# A nanobody against UPF0102 protein A3738_15885

The target was UPF0102 protein A3738_15885 from an unclassified Oleiphilus, possibly a single domain of it. Every structure and outcome here was predicted by computation, and none was measured.

Target sequence: MNNKGTKYERLAEKHLLKNGLKLIARNYSCRLGEIDLIMRDHHAIVFVEVRYRKTDTFGSAQESINNPKQAKLVKTALLYMQQHKLFDSTCRFDTVTFDTHECKQPINWIKSAFGAH

Starting nanobody: EVQLQASGGGLVQPGGSLRLSCAASGIPVNLLEMSWYRQAPGKQREVVATITFPGNINYQDSVEGRFTISRDMAKNTVYLQMNSLKPEDTAVYFCNAEDLLRDDVQYWGQGTQVTVSS

A model of the two together, with the target as the first chain:
Amino acid sequence: MNNKGTKYERLAEKHLLKNGLKLIARNYSCRLGEIDLIMRDHHAIVFVEVRYRKTDTFGSAQESINNPKQAKLVKTALLYMQQHKLFDSTCRFDTVTFDTHECKQPINWIKSAFGAH
Amino acid sequence: EVQLQASGGGLVQPGGSLRLSCAASGIPVNLLEMSWYRQAPGKQREVVATITFPGNINYQDSVEGRFTISRDMAKNTVYLQMNSLKPEDTAVYFCNAEDLLRDDVQYWGQGTQVTVSS
């Protein structure tokens, strides 16, 4: 993970904390993949993907997630929940996207941005 | 080993309701993709409703608004509440679980008959 990715992950974390979520883990990694942030929102475990979009890219950063990347995140989250025995917890996948096309680098937080399949 | 036991079928009049249950053992239902399928006589088995990991819900167009899939993690059970039943809903209903950590592994419950007839 490079310094630019870490900067945006920390900005995303700060934004989510300000909105009432609690941090569980940063940069969770296992044999199946990686998750940028794991947060808690009341009763839900929230798996967060942090995205950074360049101005020349057509479509939003949310639209750039493809099915193989989503499948990896799903399997990584499943293993996390299994290993931590989170059998009574709900969960969701959120994205936090930074668009460098804007002067202020606006934050776009999408709750439940994707699921399995 | 994962085992699924479906129940709750029966004979009901048009406009009536039934609630199907699928009790799972061997793995928590919140770690599975759970689906209800149905098979009418002479037709292919078709998906009716799915609750995915992490919990997103999808319905076949013909049942949306009438059927509700849900899960109870404490009882490790998935339900299909079927309201406003029509003769076209007559079928054997099956519950299915997919373990996404084992890419192609699916588990099937025994079928439960639903008959909608006046």

Numbering runs sequentially along each chain, with no antibody scheme. Target residues are identified as such, and all others belong to the nanobody.

In the starting model, CDR1 lay against a target loop. Pro28, Asn30 and Leu31 gathered around target Phe87, and Asn30 hydrogen-bonded to the loop's backbone. In CDR2, Phe53 sat between the target's helical Val74, Leu78 and Met81 and its strand residues Cys91 and Phe93, with Pro54 along the strand. CDR3 met the helix through Leu100, Leu101 and a salt bridge from Asp103 to target Lys75. At the edges, Glu33 hydrogen-bonded to target His117, and framework Met73 rested on target Asp88 to Thr90.

Trial 1. P28I + N30S + F53L + P54I came out far behind the starting design in the prediction. The variant could not be placed reliably on the target. Contacts with both the target's Phe87 loop and its hydrophobic patch were altered at once, so no single change could be blamed.

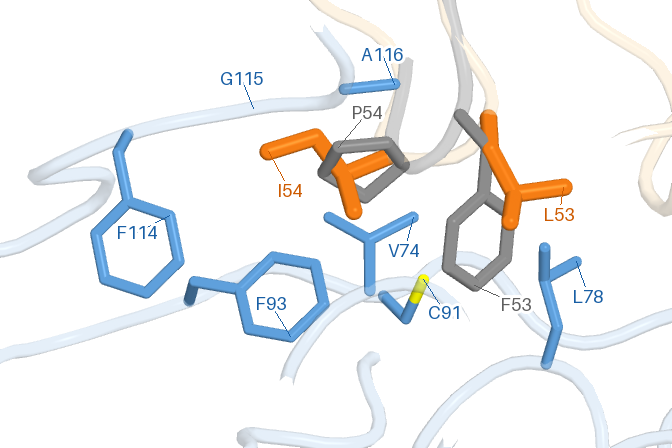
F53L and P54I overlaid on the earlier pose near target Leu78, Cys91 and Phe93, with old side chains gray, new ones orange and target residues blue. The close-ups each come from a single predicted structure, whose polar contacts are dashed; the text counts only contacts that most of the models share.

Trial 2. With T52Y, the modelled interaction got stronger. Thr52 in CDR2 had only grazed target Ala116, whereas the tyrosine lay against target Ala116 and His117, probably helped by its longer reach. Asn56 also gained contact with target Gly115 and a hydrogen bond to the backbone of target Ala116. This became the best design so far.

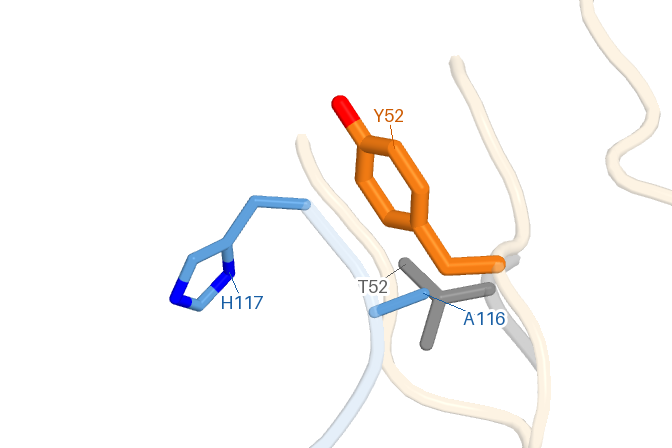
T52Y beside target Ala116 and His117.

Trial 3. P54T left the prediction about level and was not kept. Like proline, threonine touched target Cys91 and Phe93, and it added a backbone hydrogen bond to target Thr90. However, neighbouring Phe53 lost its backbone bond to target Ala116, so gains and losses may have cancelled.

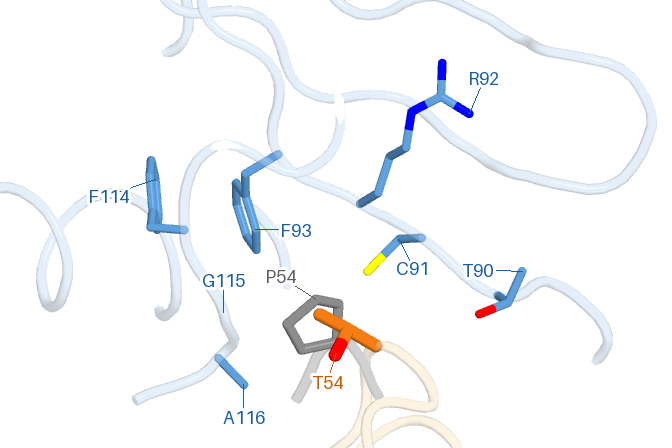
P54T along target Thr90, Cys91, Arg92 and Phe93.

Trial 4. N56I was predicted to impair binding severely. No dependable model of the complex emerged. Isoleucine cannot make the side-chain hydrogen bond that Asn56 offered to the backbone of target Ala116, and its branching close to the main chain may also have suited this part of CDR2 poorly.

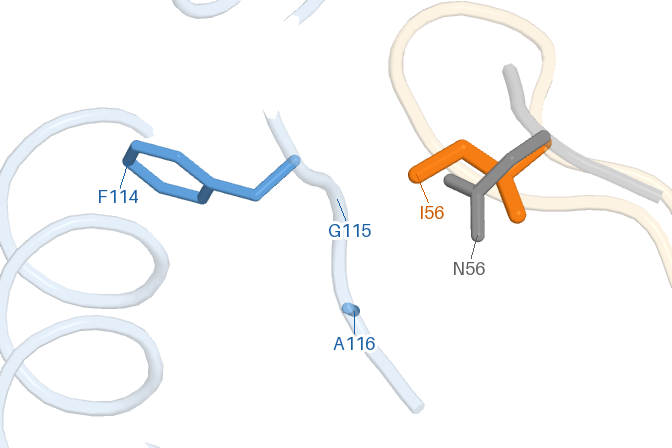
N56I overlaid on the earlier pose near target Phe114, Gly115 and Ala116.

Trial 5. P54T + N56R + E98K + L100Y came out ahead in the prediction. In CDR3, Leu100 had touched only target Leu78, while the broader Tyr100 also covered target Val74 and Ala116. Thr54 again bonded to target Thr90, Arg56 moved the hydrogen bond at its position to the backbone of target Ser112, and Lys98 made no lasting contact. Wider hydrophobic coverage was a plausible cause, but the credit belonged to the group, and all four changes were carried forward.

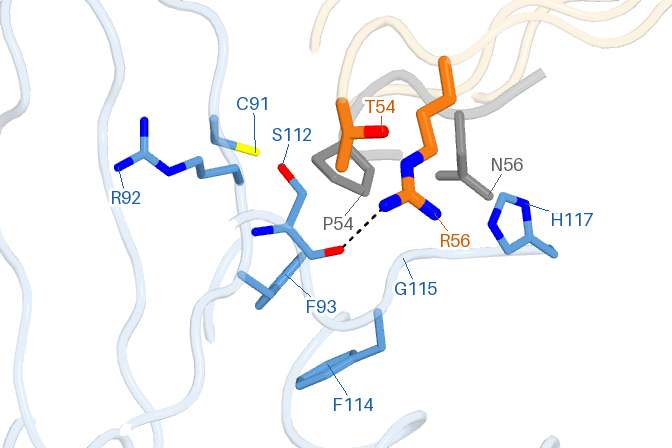
P54T and N56R near target Cys91, Phe93, Ser112 and Gly115.

Trial 6. N58K made no real difference to predicted binding and was dropped. Neither asparagine nor lysine at this CDR2 position engaged the target consistently, so the added charge apparently had no partner.

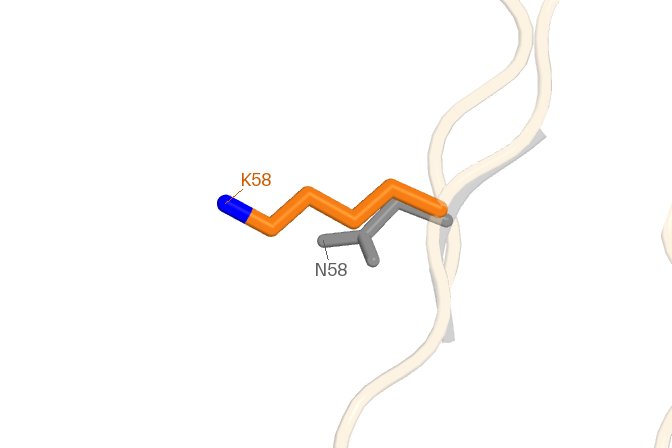
N58K, with no target residue close enough to draw.

Trial 7. Under N30F + L31P + Y52N + F53Y, the modelled interaction got much weaker. Phe30 reached target Met81 and Gln82 but could not replace the hydrogen bonds from Asn30 to the backbone of target Leu86 and Ser89. Pro31 kept only target Leu78, and Asn52 lost target His117. Tyr53 bonded to the backbone of target Ala116 but left target Cys91. The losses seemed to outweigh the new contacts.

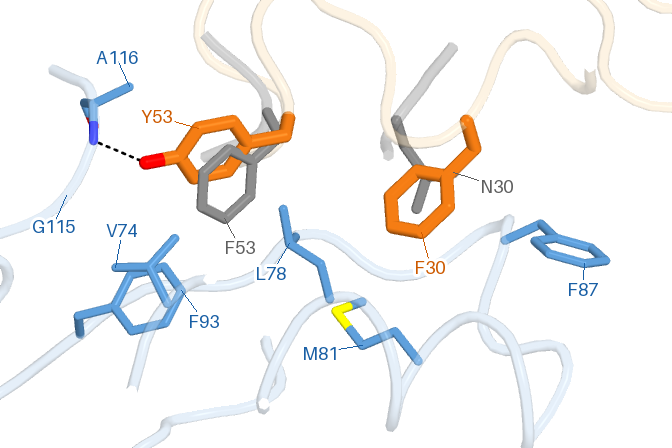
F53Y and N30F among target Val74, Leu78, Met81, Phe87 and Phe93.

Trial 8. The prediction hardly moved with V105R, which was not retained. This CDR3 position stayed clear of the target with either side chain, which probably explained its tolerance of a charge.

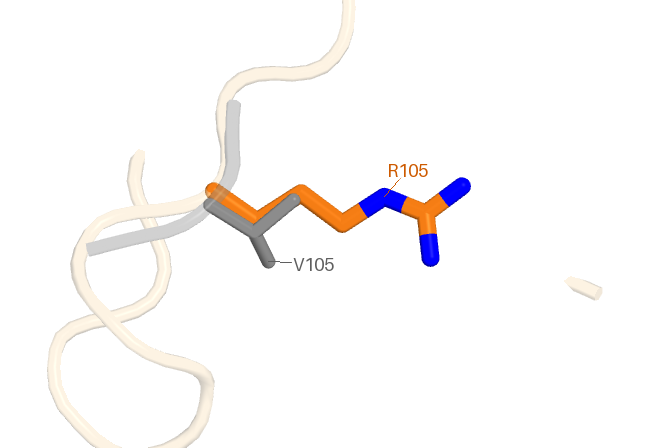
V105R, with no target residue near enough to be shown.

Trial 9. P28L + N30L + R56Y + L101Y fell far behind the best design so far in the prediction, and the variant had no convincing placement. Leucine could not supply the hydrogen bonds of Asn30, and tyrosine may have been too bulky where Leu101 had met target Lys75, Leu78 and Leu79. The effects could not be separated.

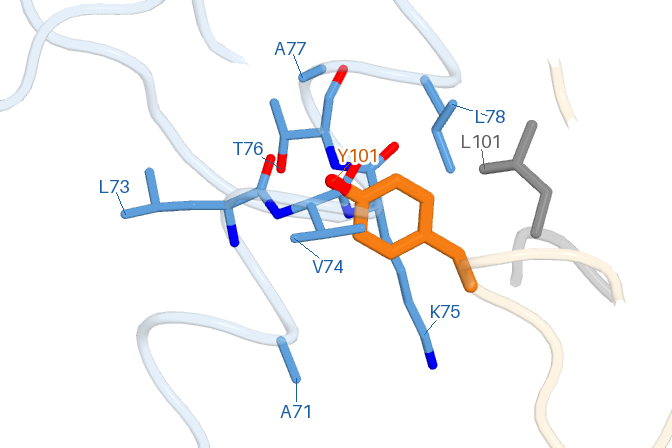
L101Y overlaid on the earlier pose near target Val74, Lys75 and Leu78.

Trial 10. E33D was predicted to improve binding and was carried forward. By this stage Glu33 in CDR1 had no persistent target contact. Aspartate, with the same charge on a shorter side chain, merely brushed target Ala116, while Tyr52 lost its contact with that residue. These contacts did not explain the gain.

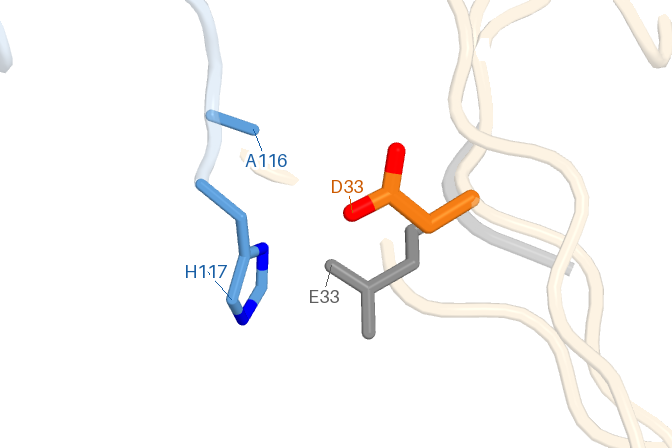
E33D near target Ala116 and His117.

Trial 11. N30R weakened the modelled interaction sharply. Arginine kept the hydrogen bonds to the backbone of target Leu86 and Ser89 and even reached target Met81. Elsewhere, though, Thr54 lost target Thr90 and Phe93, and Met73 lost target Asp88. The longer side chain may have shifted the nanobody off the strand, suggesting that size mattered here as well as hydrogen bonding.

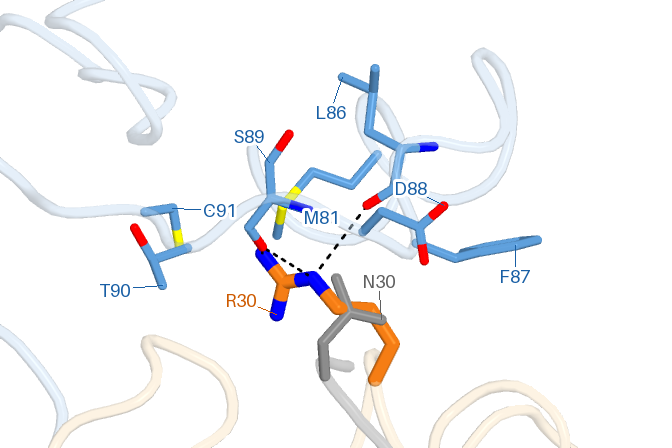
N30R beside target Met81, Leu86, Phe87 and Ser89.

Trial 12. For L31T + D33T + F53L + R56Y, the prediction was a large loss of binding. Thr31 gave up target Met81, Gln82 and Phe87, and Leu53 gave up target Val74, Cys91 and Phe93. Thr33 stayed marginal, while Tyr56 settled against target His117. The smaller side chains at 31 and 53 probably left hydrophobic surface uncovered, which a regained salt bridge from Asp103 to target Lys75 did not offset.

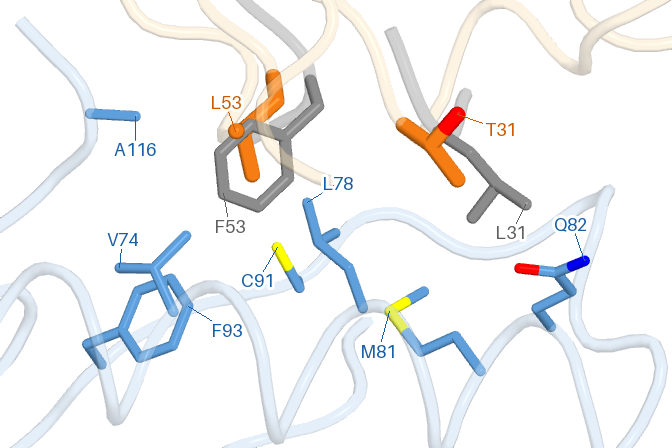
F53L and L31T near target Leu78, Met81, Gln82 and Phe93.

Trial 13. P28N + L31I + D33H + L101V came out well behind in the prediction. Asn28 still touched target Phe87, and His33 remained peripheral. Ile31 lost target Met81 and Phe87, and Val101 lost target Lys75. Both are hydrophobic but branch nearer the backbone than leucine, so shape and reach may have mattered.

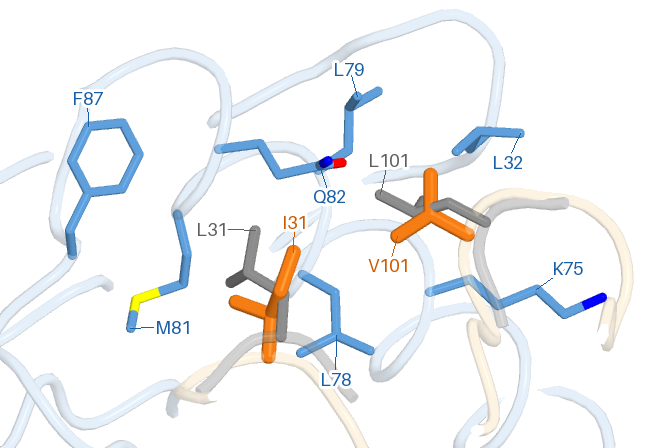
L101V and L31I near target Lys75, Leu78, Leu79, Gln82 and Phe87.

Trial 14. P28V + F53L + G55R + R56F was predicted to impair binding greatly. Val28 stayed on target Phe87, but Leu53 held only target Leu78 and Phe93, and Phe56 found no partner. Arg55 bonded to the backbone of target Asp88, while Asn30 exchanged its usual hydrogen bonds for one to target Phe87. Both the hydrophobic patch and the loop appeared to be held less well.

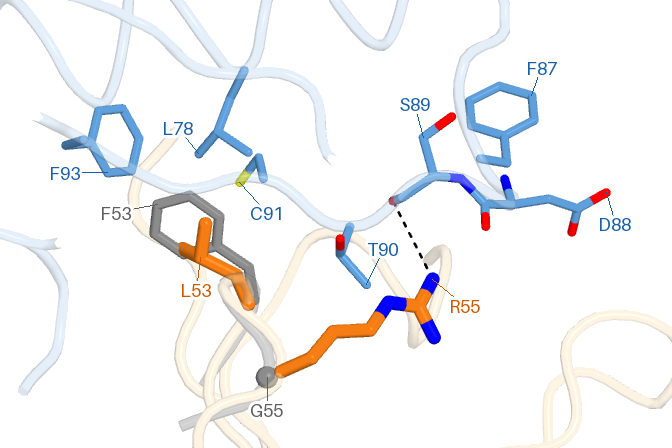
F53L and G55R near target Leu78, Asp88, Thr90 and Phe93.

Trial 15. Y52T, a return to the original residue, left the modelled interaction essentially unchanged. Contact with target His117 faded, while framework Arg71 gained a hydrogen bond to target Thr90. The ring that had helped in trial 2 seemed dispensable in this later setting, although Tyr52 stayed in the design.

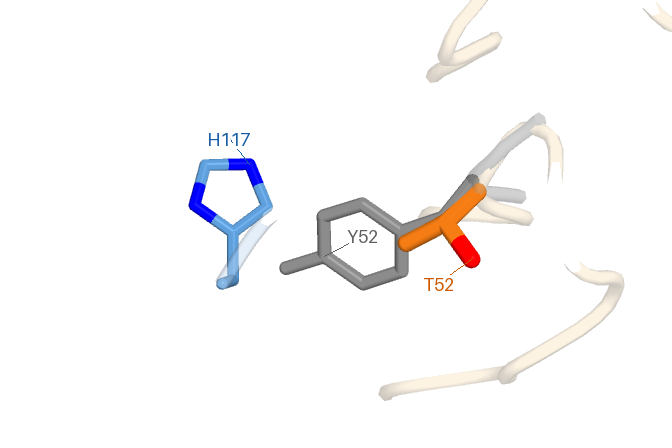
Y52T beside target His117.

Trial 16. With N30F, predicted binding dropped steeply, and the complex could not be modelled with confidence. This isolated one change from trial 7. A bulky ring with no hydrogen-bond donor was probably a poor match for the exposed backbone of target Leu86 and Ser89.

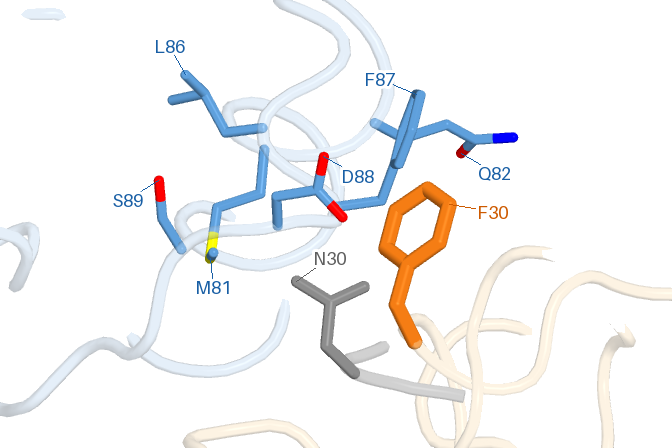
N30F near target Met81, Leu86, Phe87 and Ser89.

Trial 17. P28L + Y52F + F53V + Y100L made the modelled interaction far weaker. Leu28 kept target Phe87, but Phe52 lost target His117, and Val53 retained only target Leu78. Leu100 touched target Lys75 and Leu78 but no longer target Val74 or Ala116. Removing the rings at both 53 and 100 probably stripped much of the cover from the hydrophobic patch.

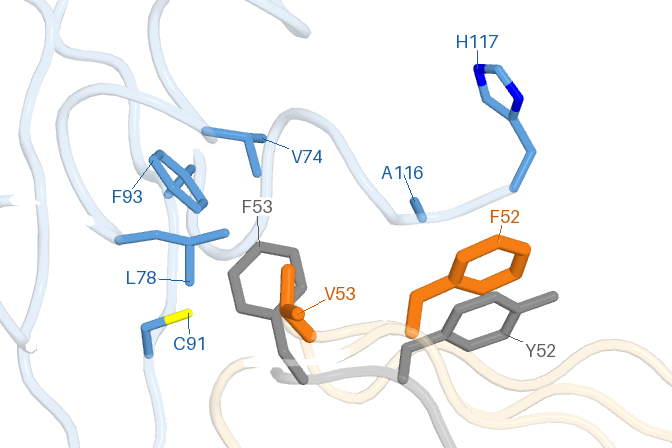
F53V and Y52F near target Leu78, Phe93, Ala116 and His117.

Trial 18. R56L came out about even in the prediction and was not adopted. By now Arg56 only skimmed target His117, and leucine made no regular contact. Unlike in trial 4, there was no hydrogen bond to lose, which may explain why a hydrophobic residue was tolerated.

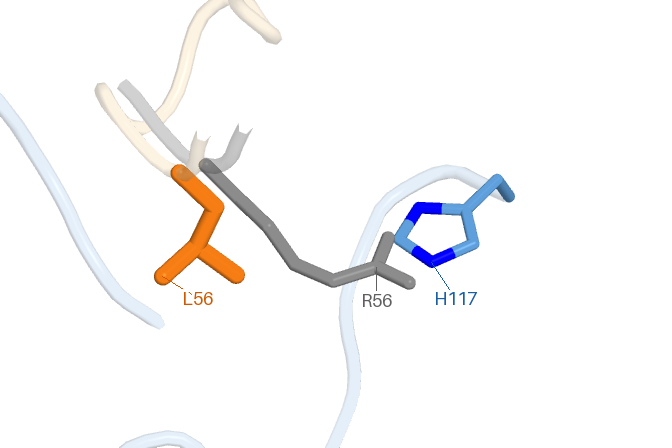
R56L near target His117.

Trial 19. G55F was predicted to impair binding, though less drastically than the other losses. Like glycine, the ring made only glancing contact with target Thr90, and neighbouring Thr54 lost its backbone hydrogen bond to that residue. Glycine may have allowed a CDR2 conformation that phenylalanine disfavoured.

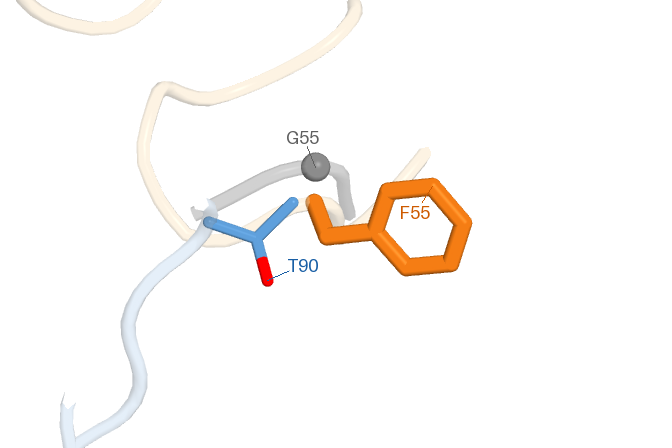
G55F beside target Thr90.

The best design overall came from trial 10 and combined E33D + T52Y + P54T + N56R + E98K + L100Y. It came out far ahead of the start in the prediction, with a confidently modelled interface.

Final nanobody: EVQLQASGGGLVQPGGSLRLSCAASGIPVNLLDMSWYRQAPGKQREVVATIYFTGRINYQDSVEGRFTISRDMAKNTVYLQMNSLKPEDTAVYFCNAKDYLRDDVQYWGQGTQVTVSS

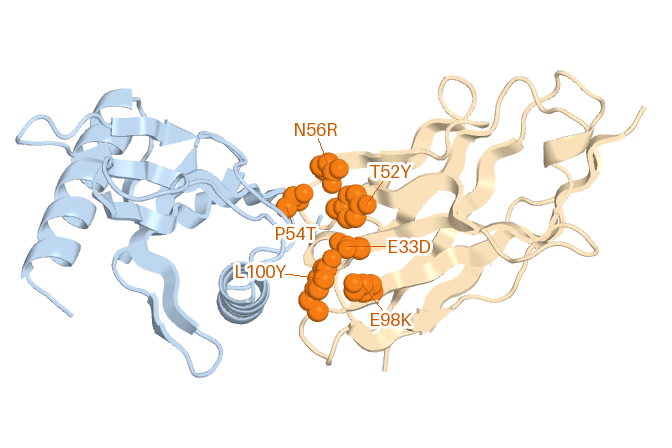
The final complex, with the target pale blue, the nanobody pale orange and side chains that differ from the start as orange spheres.

The predictions favored a binder that covered the target's hydrophobic patch and gripped the adjacent loop. Phe53 filled the space among target Val74, Leu78, Cys91 and Phe93, while Tyr100, Leu31 and Leu101 covered the helix. Aromatic rings at 53 and 100 and leucines at 31 and 101 were the preferred set, although each was changed only alongside other positions. The clearest requirement was a compact hydrogen-bonding residue at 30, where asparagine met the backbone of target Leu86 and Ser89, with Pro28 nearby on target Phe87.

Along the target strand, the predictions accepted threonine or proline at 54 and favored glycine at 55. Aspartate was preferred to glutamate at 33, the value of 52 and 56 depended on context, and 58 and 105 tolerated a positive charge. The changes to avoid were bulky residues at 30 or 55, isoleucine at 56 while asparagine bonded to the target there, and combinations that shrank the hydrophobic side chains at the centre of the interface.